# Shaping a minibinder for a thioredoxin-domain protein

A phenylalanine, flanked by a second phenylalanine and a histidine, marks one loop of the target, a thioredoxin domain-containing protein from sulfur-oxidizing symbionts. The site takes in this loop, nearby loops and parts of two helices. The binder is a 70-residue miniprotein built from β-strands.

Target sequence: MQTENNLPELDQYNFHHRISEMSGHTVVFFTSPDCGACRAARFALASLREKNGLRVYEVDAVMNPALTNEFGFFHLPSLYLYIDGDYHAQIQSEANPDSLAHAIETLTAMPAEEEP

Starting binder: RRRRLRLVVVRSYDYYDYYNNEYYYIDIFVFVYEDEDGGDEITITITITITIIDGNGNVKVYTIRIRITR

The predicted pose of the binder on its target:
């Protein structure tokens, strides 16, 4: 069996069902293959997934227009935090593991934001 | 609020500066939304992001955004 280095994926058809079943903290990472800044974010998120057990899923923003429309962002990468299956916040952080971990901790201590 | 995504374009260029040991990423995002509740307005957002990563992994990001609503 060959090991892949990509983060697991969600798509517009399974997103809401799958996310609702997830306990704990989940980061949703909107990306595109043709996005340079997304490489740094992907590496940082993969590091947190391995080191801290953070649940991370990526969504291709171009191939999943229904989700892109639902979230309404204007740039990539775009990152969102879910807690126990419920939308919590948008994550705005530098794309390194320590900055992301700190941002997630800070957001966790705050009330949930309004869904986009 | 009702809106529909009409277009997403993502283009990226990367460049490595061997002299300074720095990576440069230039990402160009075009998002086109149509607002159905506001008389079919179209909003075009162009975002240009320049990401510079030095040899120590330090990241600097510069962003320019242009928004046009019809």
């Amino acid at each position: 069996m060959q090991t892949e280095n990509n983060l697991p994926e969600l798509d517009q058809y399974n997103f809401h069902h799958r996310i609702s079943e997830m306990s704990g903290h989940t980061v949703v990472f909107f990306t595109s293959p043709d996005c340079g800044a997304c490489r740094a974010a992907r590496f940082a998120l993969a590091s947190l997934r391995e080191k801290n057990g953070l649940r991370v899923y990526e969504v291709d923003a171009v191939m999943n227009p229904a989700l892109t429309n639902e979230f309404g962002f204007f740039h990539l990468p775009s990152l969102y935090l879910y807690i126990d299956g419920d939308y919590h916040a948008q994550i705005q952080s530098e794309a390194n593991p320590d900055s992301l971990a700190h941002a997630i901790e800070t957001l966790t201590a705050m009330p949930a934001e309004e869904e986009p | 609020r009702r809106r529909r995504l009409r277009l997403v374009v993502v283009r990226s260029y990367d460049y490595y500066d061997y002299y300074n040991n720095e990576y440069y990423y230039i990402d160009i995002f075009v998002f086109v939304y149509e607002d159905e509740d506001g008389g079919d307005e179209i909003t075009i957002t162009i975002t240009i992001t320049i990401t510079i990563i030095d040899g120590n992994g330090n990241v600097k990001v510069y962003t320019i955004r242009i928004r046009i609503t019809r």

All structures and binding outcomes here are computer predictions, not measurements. Each trial changes the template, meaning the best design so far, and is compared with it. Changes always refer to binder residues.

## Trial 1: D14Y and T47M

Binder D14, on strand 1, has no steady target contact, while T47, on strand 3, hydrogen-bonds to the backbone of target F74. What do you predict D14Y and T47M do to target engagement?

Engagement is probably weaker, so the template stays. The variant has no reliable modelled position. Methionine lacks threonine's hydroxyl and may forfeit the hydrogen bond, but either change could be responsible.

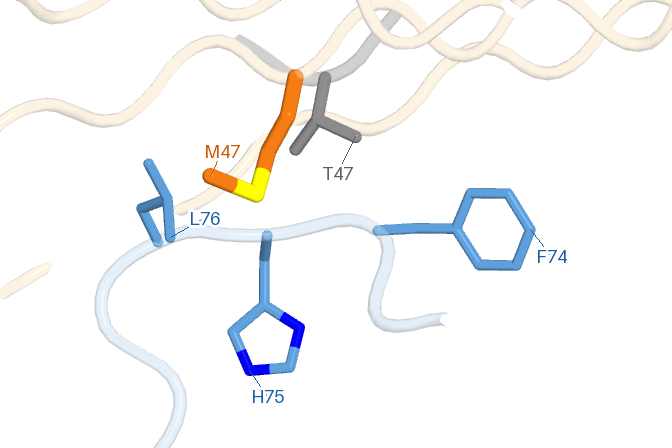
T47M near target F74, H75 and L76, with the old side chain gray, the new one orange and target residues blue. In every panel, a dashed line is a polar contact in that particular model; some don't hold up in repeat predictions, and the text doesn't count them.

## Trial 2: D27F, F29Y and V30F

On binder strand 2, D27 touches target C35 and G36 and hydrogen-bonds to the backbone of G36 and A37. Binder F29 rests on target C35, H75 and L76; V30 has no steady contact. Do D27F, F29Y and V30F affect binding?

They seem to: predicted binding weakens greatly, and no dependable arrangement emerges. Aspartate suits the exposed backbone NH groups at the start of a helix, which phenylalanine cannot hydrogen-bond with. That is a plausible cause, though not an isolated one.

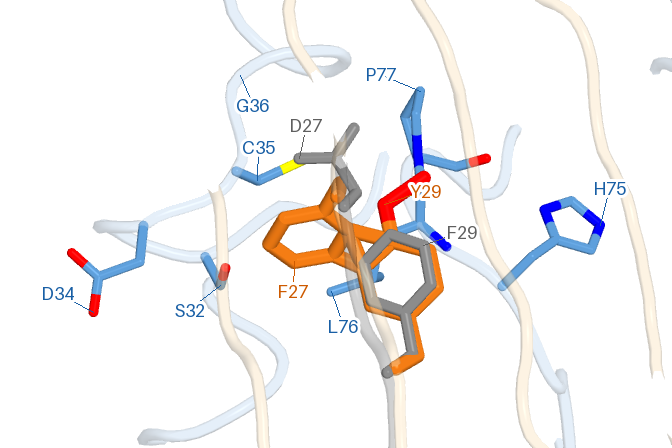
D27F and F29Y beside target C35, G36, H75 and L76.

## Trial 3: F31D

Binder F31, on strand 2, lies against target T68, F73 and F74. May I ask what sort of news F31D is for binding?

Bad news: predicted binding falls, and the binder's placement becomes uncertain. A small, charged side chain probably cannot replace a ring against this aromatic patch.

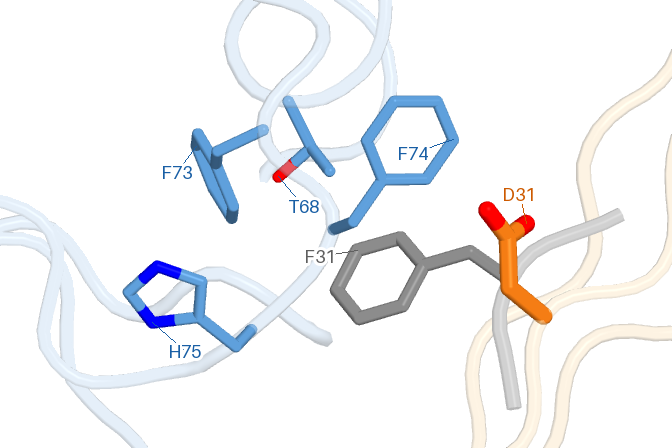
F31D among target T68, F73, F74 and H75.

## Trial 4: L5V and Y33F

Binder L5, on strand 1, touches target P65, T68 and N69, with a backbone hydrogen bond to N69. Binder Y33, on strand 2, touches target N69, G72 and F74 and hydrogen-bonds to the T68 and F73 backbone. What follows for engagement from L5V and Y33F?

Engagement probably weakens, with no trustworthy fit. Valine is shorter than leucine and phenylalanine lacks tyrosine's hydroxyl, but their effects cannot be separated.

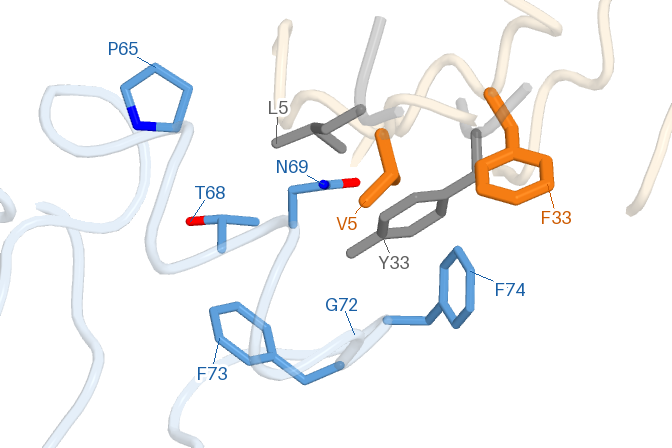
L5V and Y33F near target P65, T68, N69, F73 and F74.

## Trial 5: D14Q

Binder D14 makes no lasting contact with the target. Can you tell whether D14Q affects binding?

It seems to: predicted binding weakens, and the complex is poorly defined. Contacts do not explain this, although losing a negative charge near target R39 might matter.

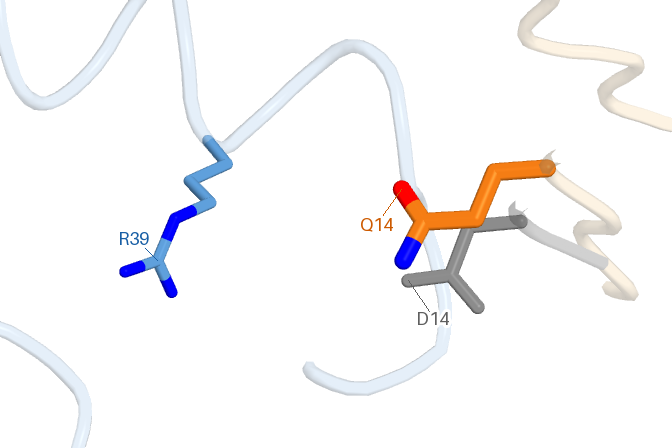
D14Q with target R39.

## Trial 6: D14W

The same binder aspartate, still without a steady partner, becomes a large aromatic residue. Is D14W good or bad news for binding?

Bad news, by prediction, and again the placement is unclear. Since both glutamine and tryptophan fare worse, bulk alone seems an unlikely cause; the charge or the local fold may be involved.

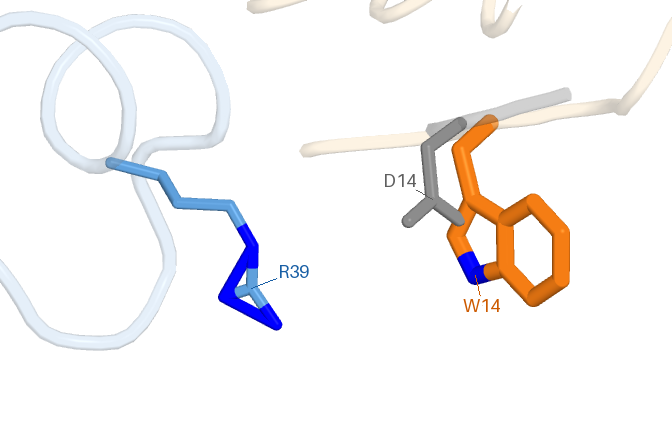
D14W with target R39.

## Trial 7: R3Q, R4T and L5M

On binder strand 1, R3 and L5 form backbone hydrogen bonds with target N69, which R4 only grazes. Binder L5 also rests on target P65, T68 and N69. How would you expect R3Q, R4T and L5M to alter engagement?

Engagement is probably weaker, and no convincing complex forms. Removing two positive charges or loosening leucine's fit with flexible methionine could each contribute.

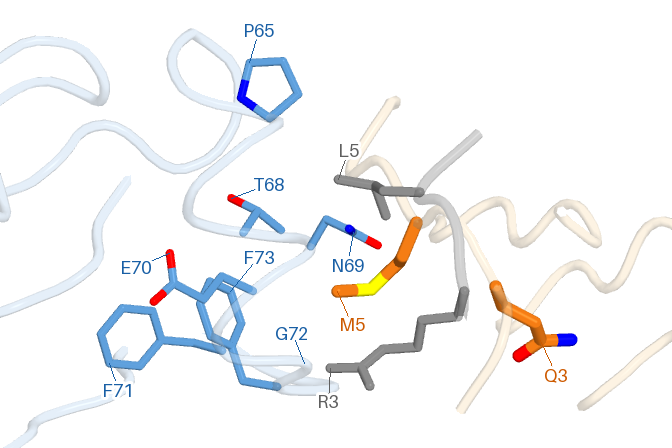
L5M and R3Q near target P65, T68, N69 and G72.

## Trial 8: L5F

Binder L5 sits against target P65, T68 and N69. Does L5F make a difference to binding?

It appears to: predicted binding declines, leaving the contacts uncertain. A rigid ring may fit this helix surface less well than leucine does.

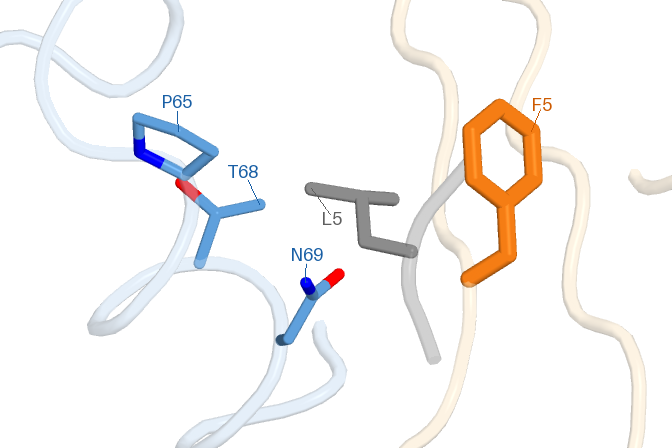
L5F beside target P65, T68 and N69.

## Trial 9: V10I and Y33E

Binder V10, on strand 1, touches target S32, D34 and C35. Binder Y33 touches target N69, G72 and F74 and hydrogen-bonds to the T68 and F73 backbone. What sort of news are V10I and Y33E for binding?

Very good news: predicted binding improves greatly, and this becomes the template. Binder I10 meets target D34 and V62, while E33 keeps only target F74. Binder L5 shifts from target P65 and T68 to G72 and F74, binder L7 gains target V62, and binder R3 loses its hydrogen bond.

Isoleucine may extend the nonpolar contact, and removing tyrosine may free room for L5. Neither change can be credited alone, but the tyrosine's hydrogen bonds are evidently dispensable here.

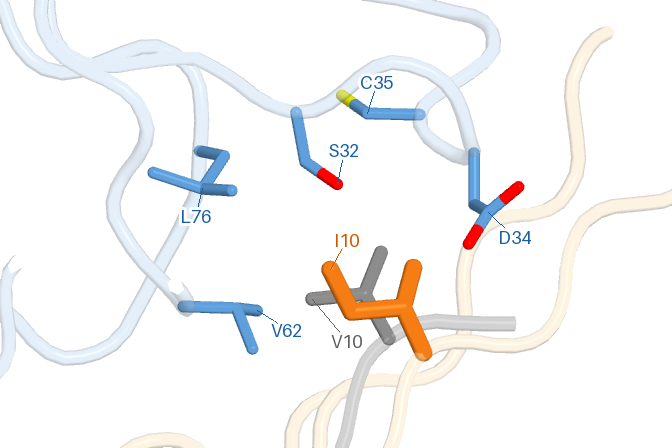
V10I among target S32, D34, C35, V62 and L76.

## Trial 10: D14W, F29T and V59H

Binder D14 now brushes target R39, and binder F29 rests on target C35, H75 and L76. Binder V59, on strand 4, skims target E94 and A95. What do you predict for engagement with D14W, F29T and V59H?

Engagement is probably much weaker, with no reliable placement. Threonine may be too short and polar for target L76, though D14W has already fared poorly alone.

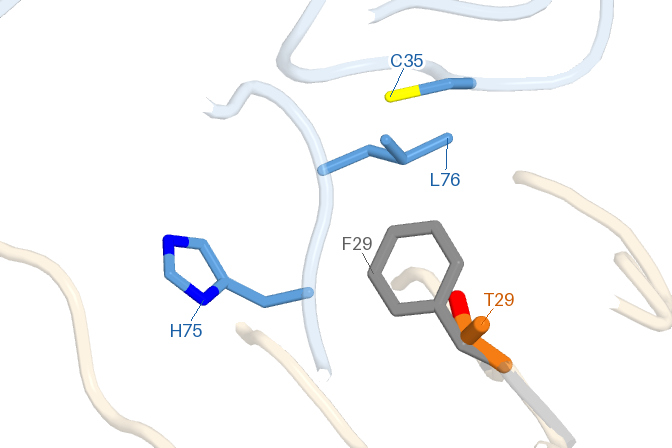
F29T, laid onto the earlier design's pose, with target C35, H75 and L76.

## Trial 11: F29M

Binder F29 still contacts target C35, H75 and L76. Can you tell whether F29M affects binding?

It seems to: predicted binding improves, and the change joins the template. Binder M29 keeps target H75 and L76 but lets go of C35, while binder I10 trades target V62 for S32. A long, flexible, nonpolar side chain may settle here more easily than a ring.

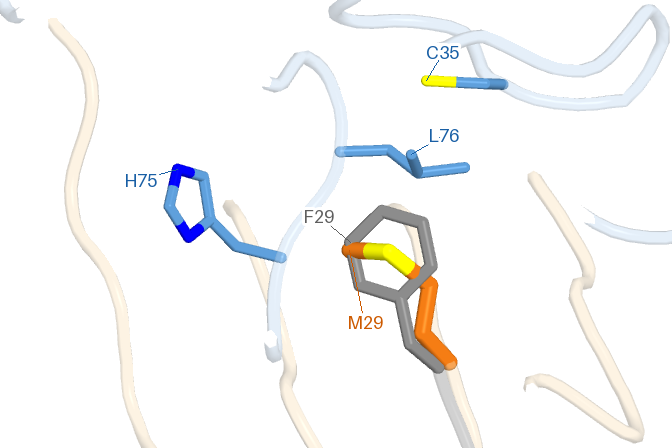
F29M beside target C35, H75 and L76.

## Trial 12: R6L

Binder R6, on strand 1, only grazes target P65. May I ask whether R6L is good or bad news for binding?

Very bad news: predicted binding drops sharply, and the binder's position is unresolved. So faint a contact does not explain the loss; arginine may matter through its charge or the binder's fold.

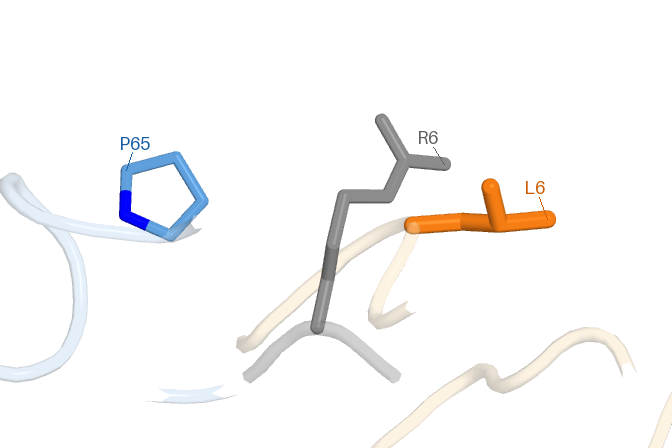
R6L, laid onto the earlier design's pose, with target P65.

## Trial 13: R4N, L7F and M29V

On binder strand 1, R4 brushes target N69 and L7 lies against target V62 and L76. Binder M29 touches target H75 and L76. What is the consequence of R4N, L7F and M29V for engagement?

Engagement is probably far weaker, without a dependable fit. Phenylalanine may crowd the nonpolar patch and valine may fall short of it, but no change is isolated.

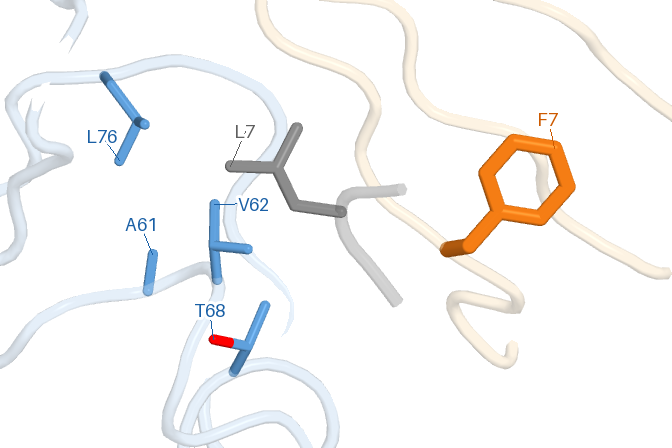
L7F among target A61, V62, T68 and L76.

## Trial 14: R3F and L5V

Binder R3 now just skims target N69. Binder L5 touches target N69, G72 and F74 and keeps its backbone hydrogen bond to N69. Do R3F and L5V affect binding?

They seem to: predicted binding weakens. Binder F3 also only skims target N69, while binder R4 moves against it. Binder V5 retains the hydrogen bond and target F74 but loses its packing against N69 and G72. Valine's shorter reach is a likely cause, though R3F may contribute.

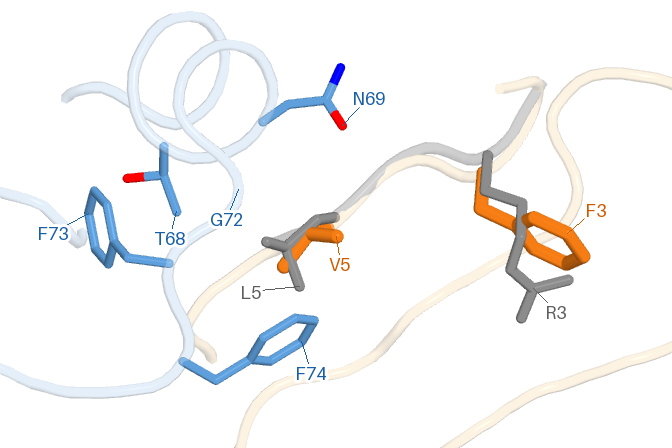
L5V and R3F near target N69, G72 and F74.

## Trial 15: I10K and R67M

Binder I10 rests on target S32, D34 and C35, while binder R67, on strand 4, brushes target F74. What sort of news are I10K and R67M for binding?

Very bad news, by prediction, and the complex is ill defined. Although lysine could pair with target D34, this spot may need compact nonpolar packing more. R67M could share the blame.

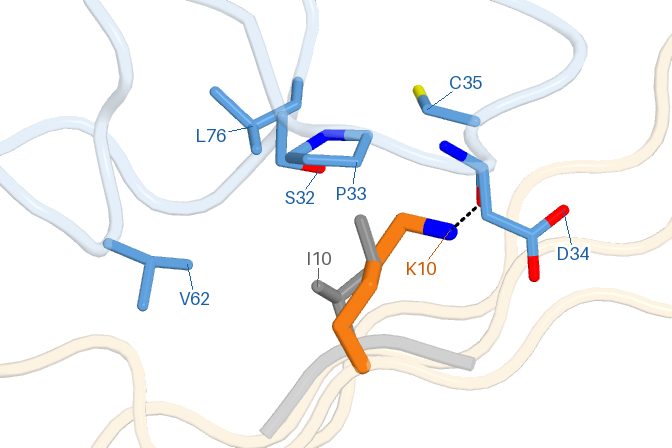
I10K near target S32, D34, C35 and V62.

## Trial 16: R3Y, L5P and L7Y

Binder R3 grazes target N69; L5 hydrogen-bonds to that residue and touches it, G72 and F74. Binder L7 contacts target V62 and L76. What do you predict R3Y, L5P and L7Y do to engagement?

Engagement probably weakens greatly, with no credible placement. Proline lacks a backbone NH and disrupts strands, while tyrosine may crowd position 7. Their shares are unknown.

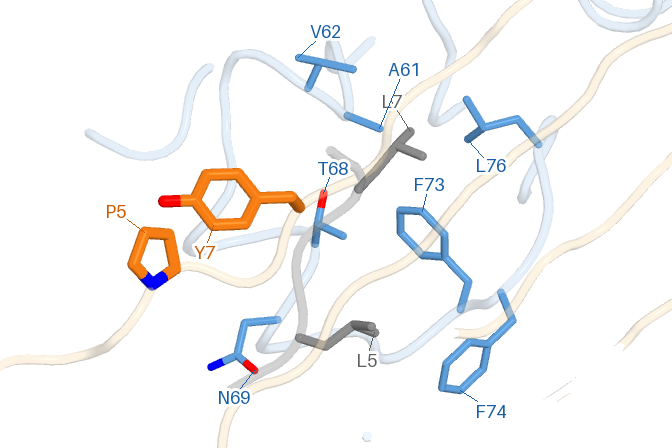
L5P and L7Y, laid onto the earlier design's pose, with target V62, N69, F74 and L76.

## Trial 17: V9K, Y19D and Y25Q

Binder V9, on strand 1, and Y19, in a loop, have no steady target contacts. Binder Y25, on strand 2, touches target G36 and R39 and hydrogen-bonds to R39. Do V9K, Y19D and Y25Q affect binding?

They seem to: predicted binding improves, and all three enter the template. Binder K9 and D19 make no steady contact, and Q25 keeps only target G36. Binder I10 also loses target S32, and binder D27 loses target C35. These losses do not explain the gain; a more polar surface may suit the binder's fold.

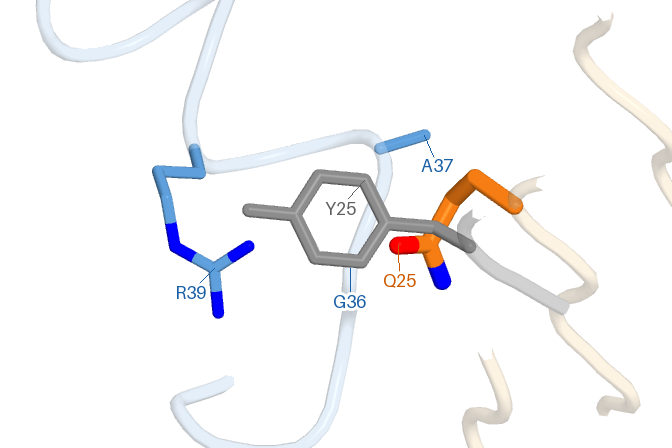
Y25Q beside target G36, A37 and R39.

## The resulting design

The best design comes from trial 17 and carries V9K, V10I, Y19D, Y25Q, F29M and Y33E. It is predicted to bind far better than the start, with a confidently modelled interface.

Final binder: RRRRLRLVKIRSYDYYDYDNNEYYQIDIMVFVEEDEDGGDEITITITITITIIDGNGNVKVYTIRIRITR

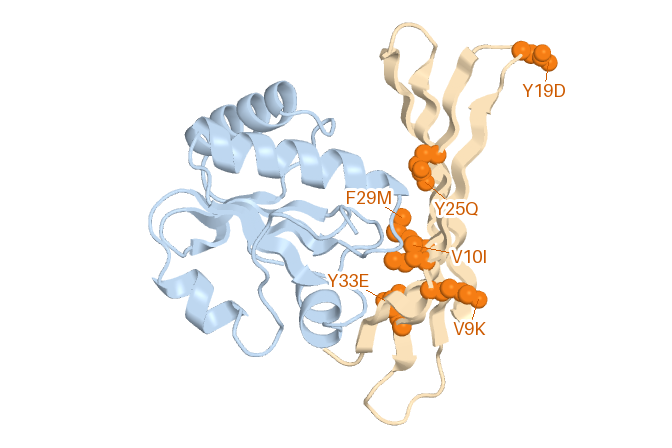
The whole final complex, with the target pale blue, the binder pale orange and side chains that differ from the start as orange spheres.

## What this target wants

The predictions favor a binder that surrounds target F74. Binder L5, F31, E33, T45 and R65 lie against it, and T47 and R65 hydrogen-bond to its backbone. Position 31 favors a ring over aspartate, and position 5 favors leucine, which also hydrogen-bonds through its backbone to target N69.

Around target V62, H75 and L76, the predictions favor nonpolar, non-aromatic side chains: methionine at binder position 29 and, less certainly, leucine at 7. Binder I10 covers target D34 and C35, while binder D27 accepts hydrogen bonds from the backbone of target G36 and A37. Positions 25 and 33 do not need tyrosine.

The clearest changes to avoid are F31D, L5F, R6L, D14Q and D14W, each predicted to weaken binding on its own. Rings at 7 or 27, short side chains at 29, proline at 5 and lysine at 10 are suspect, but appear only alongside other changes. Binder R6 and D14 suggest that even residues with little target contact can matter to predicted binding.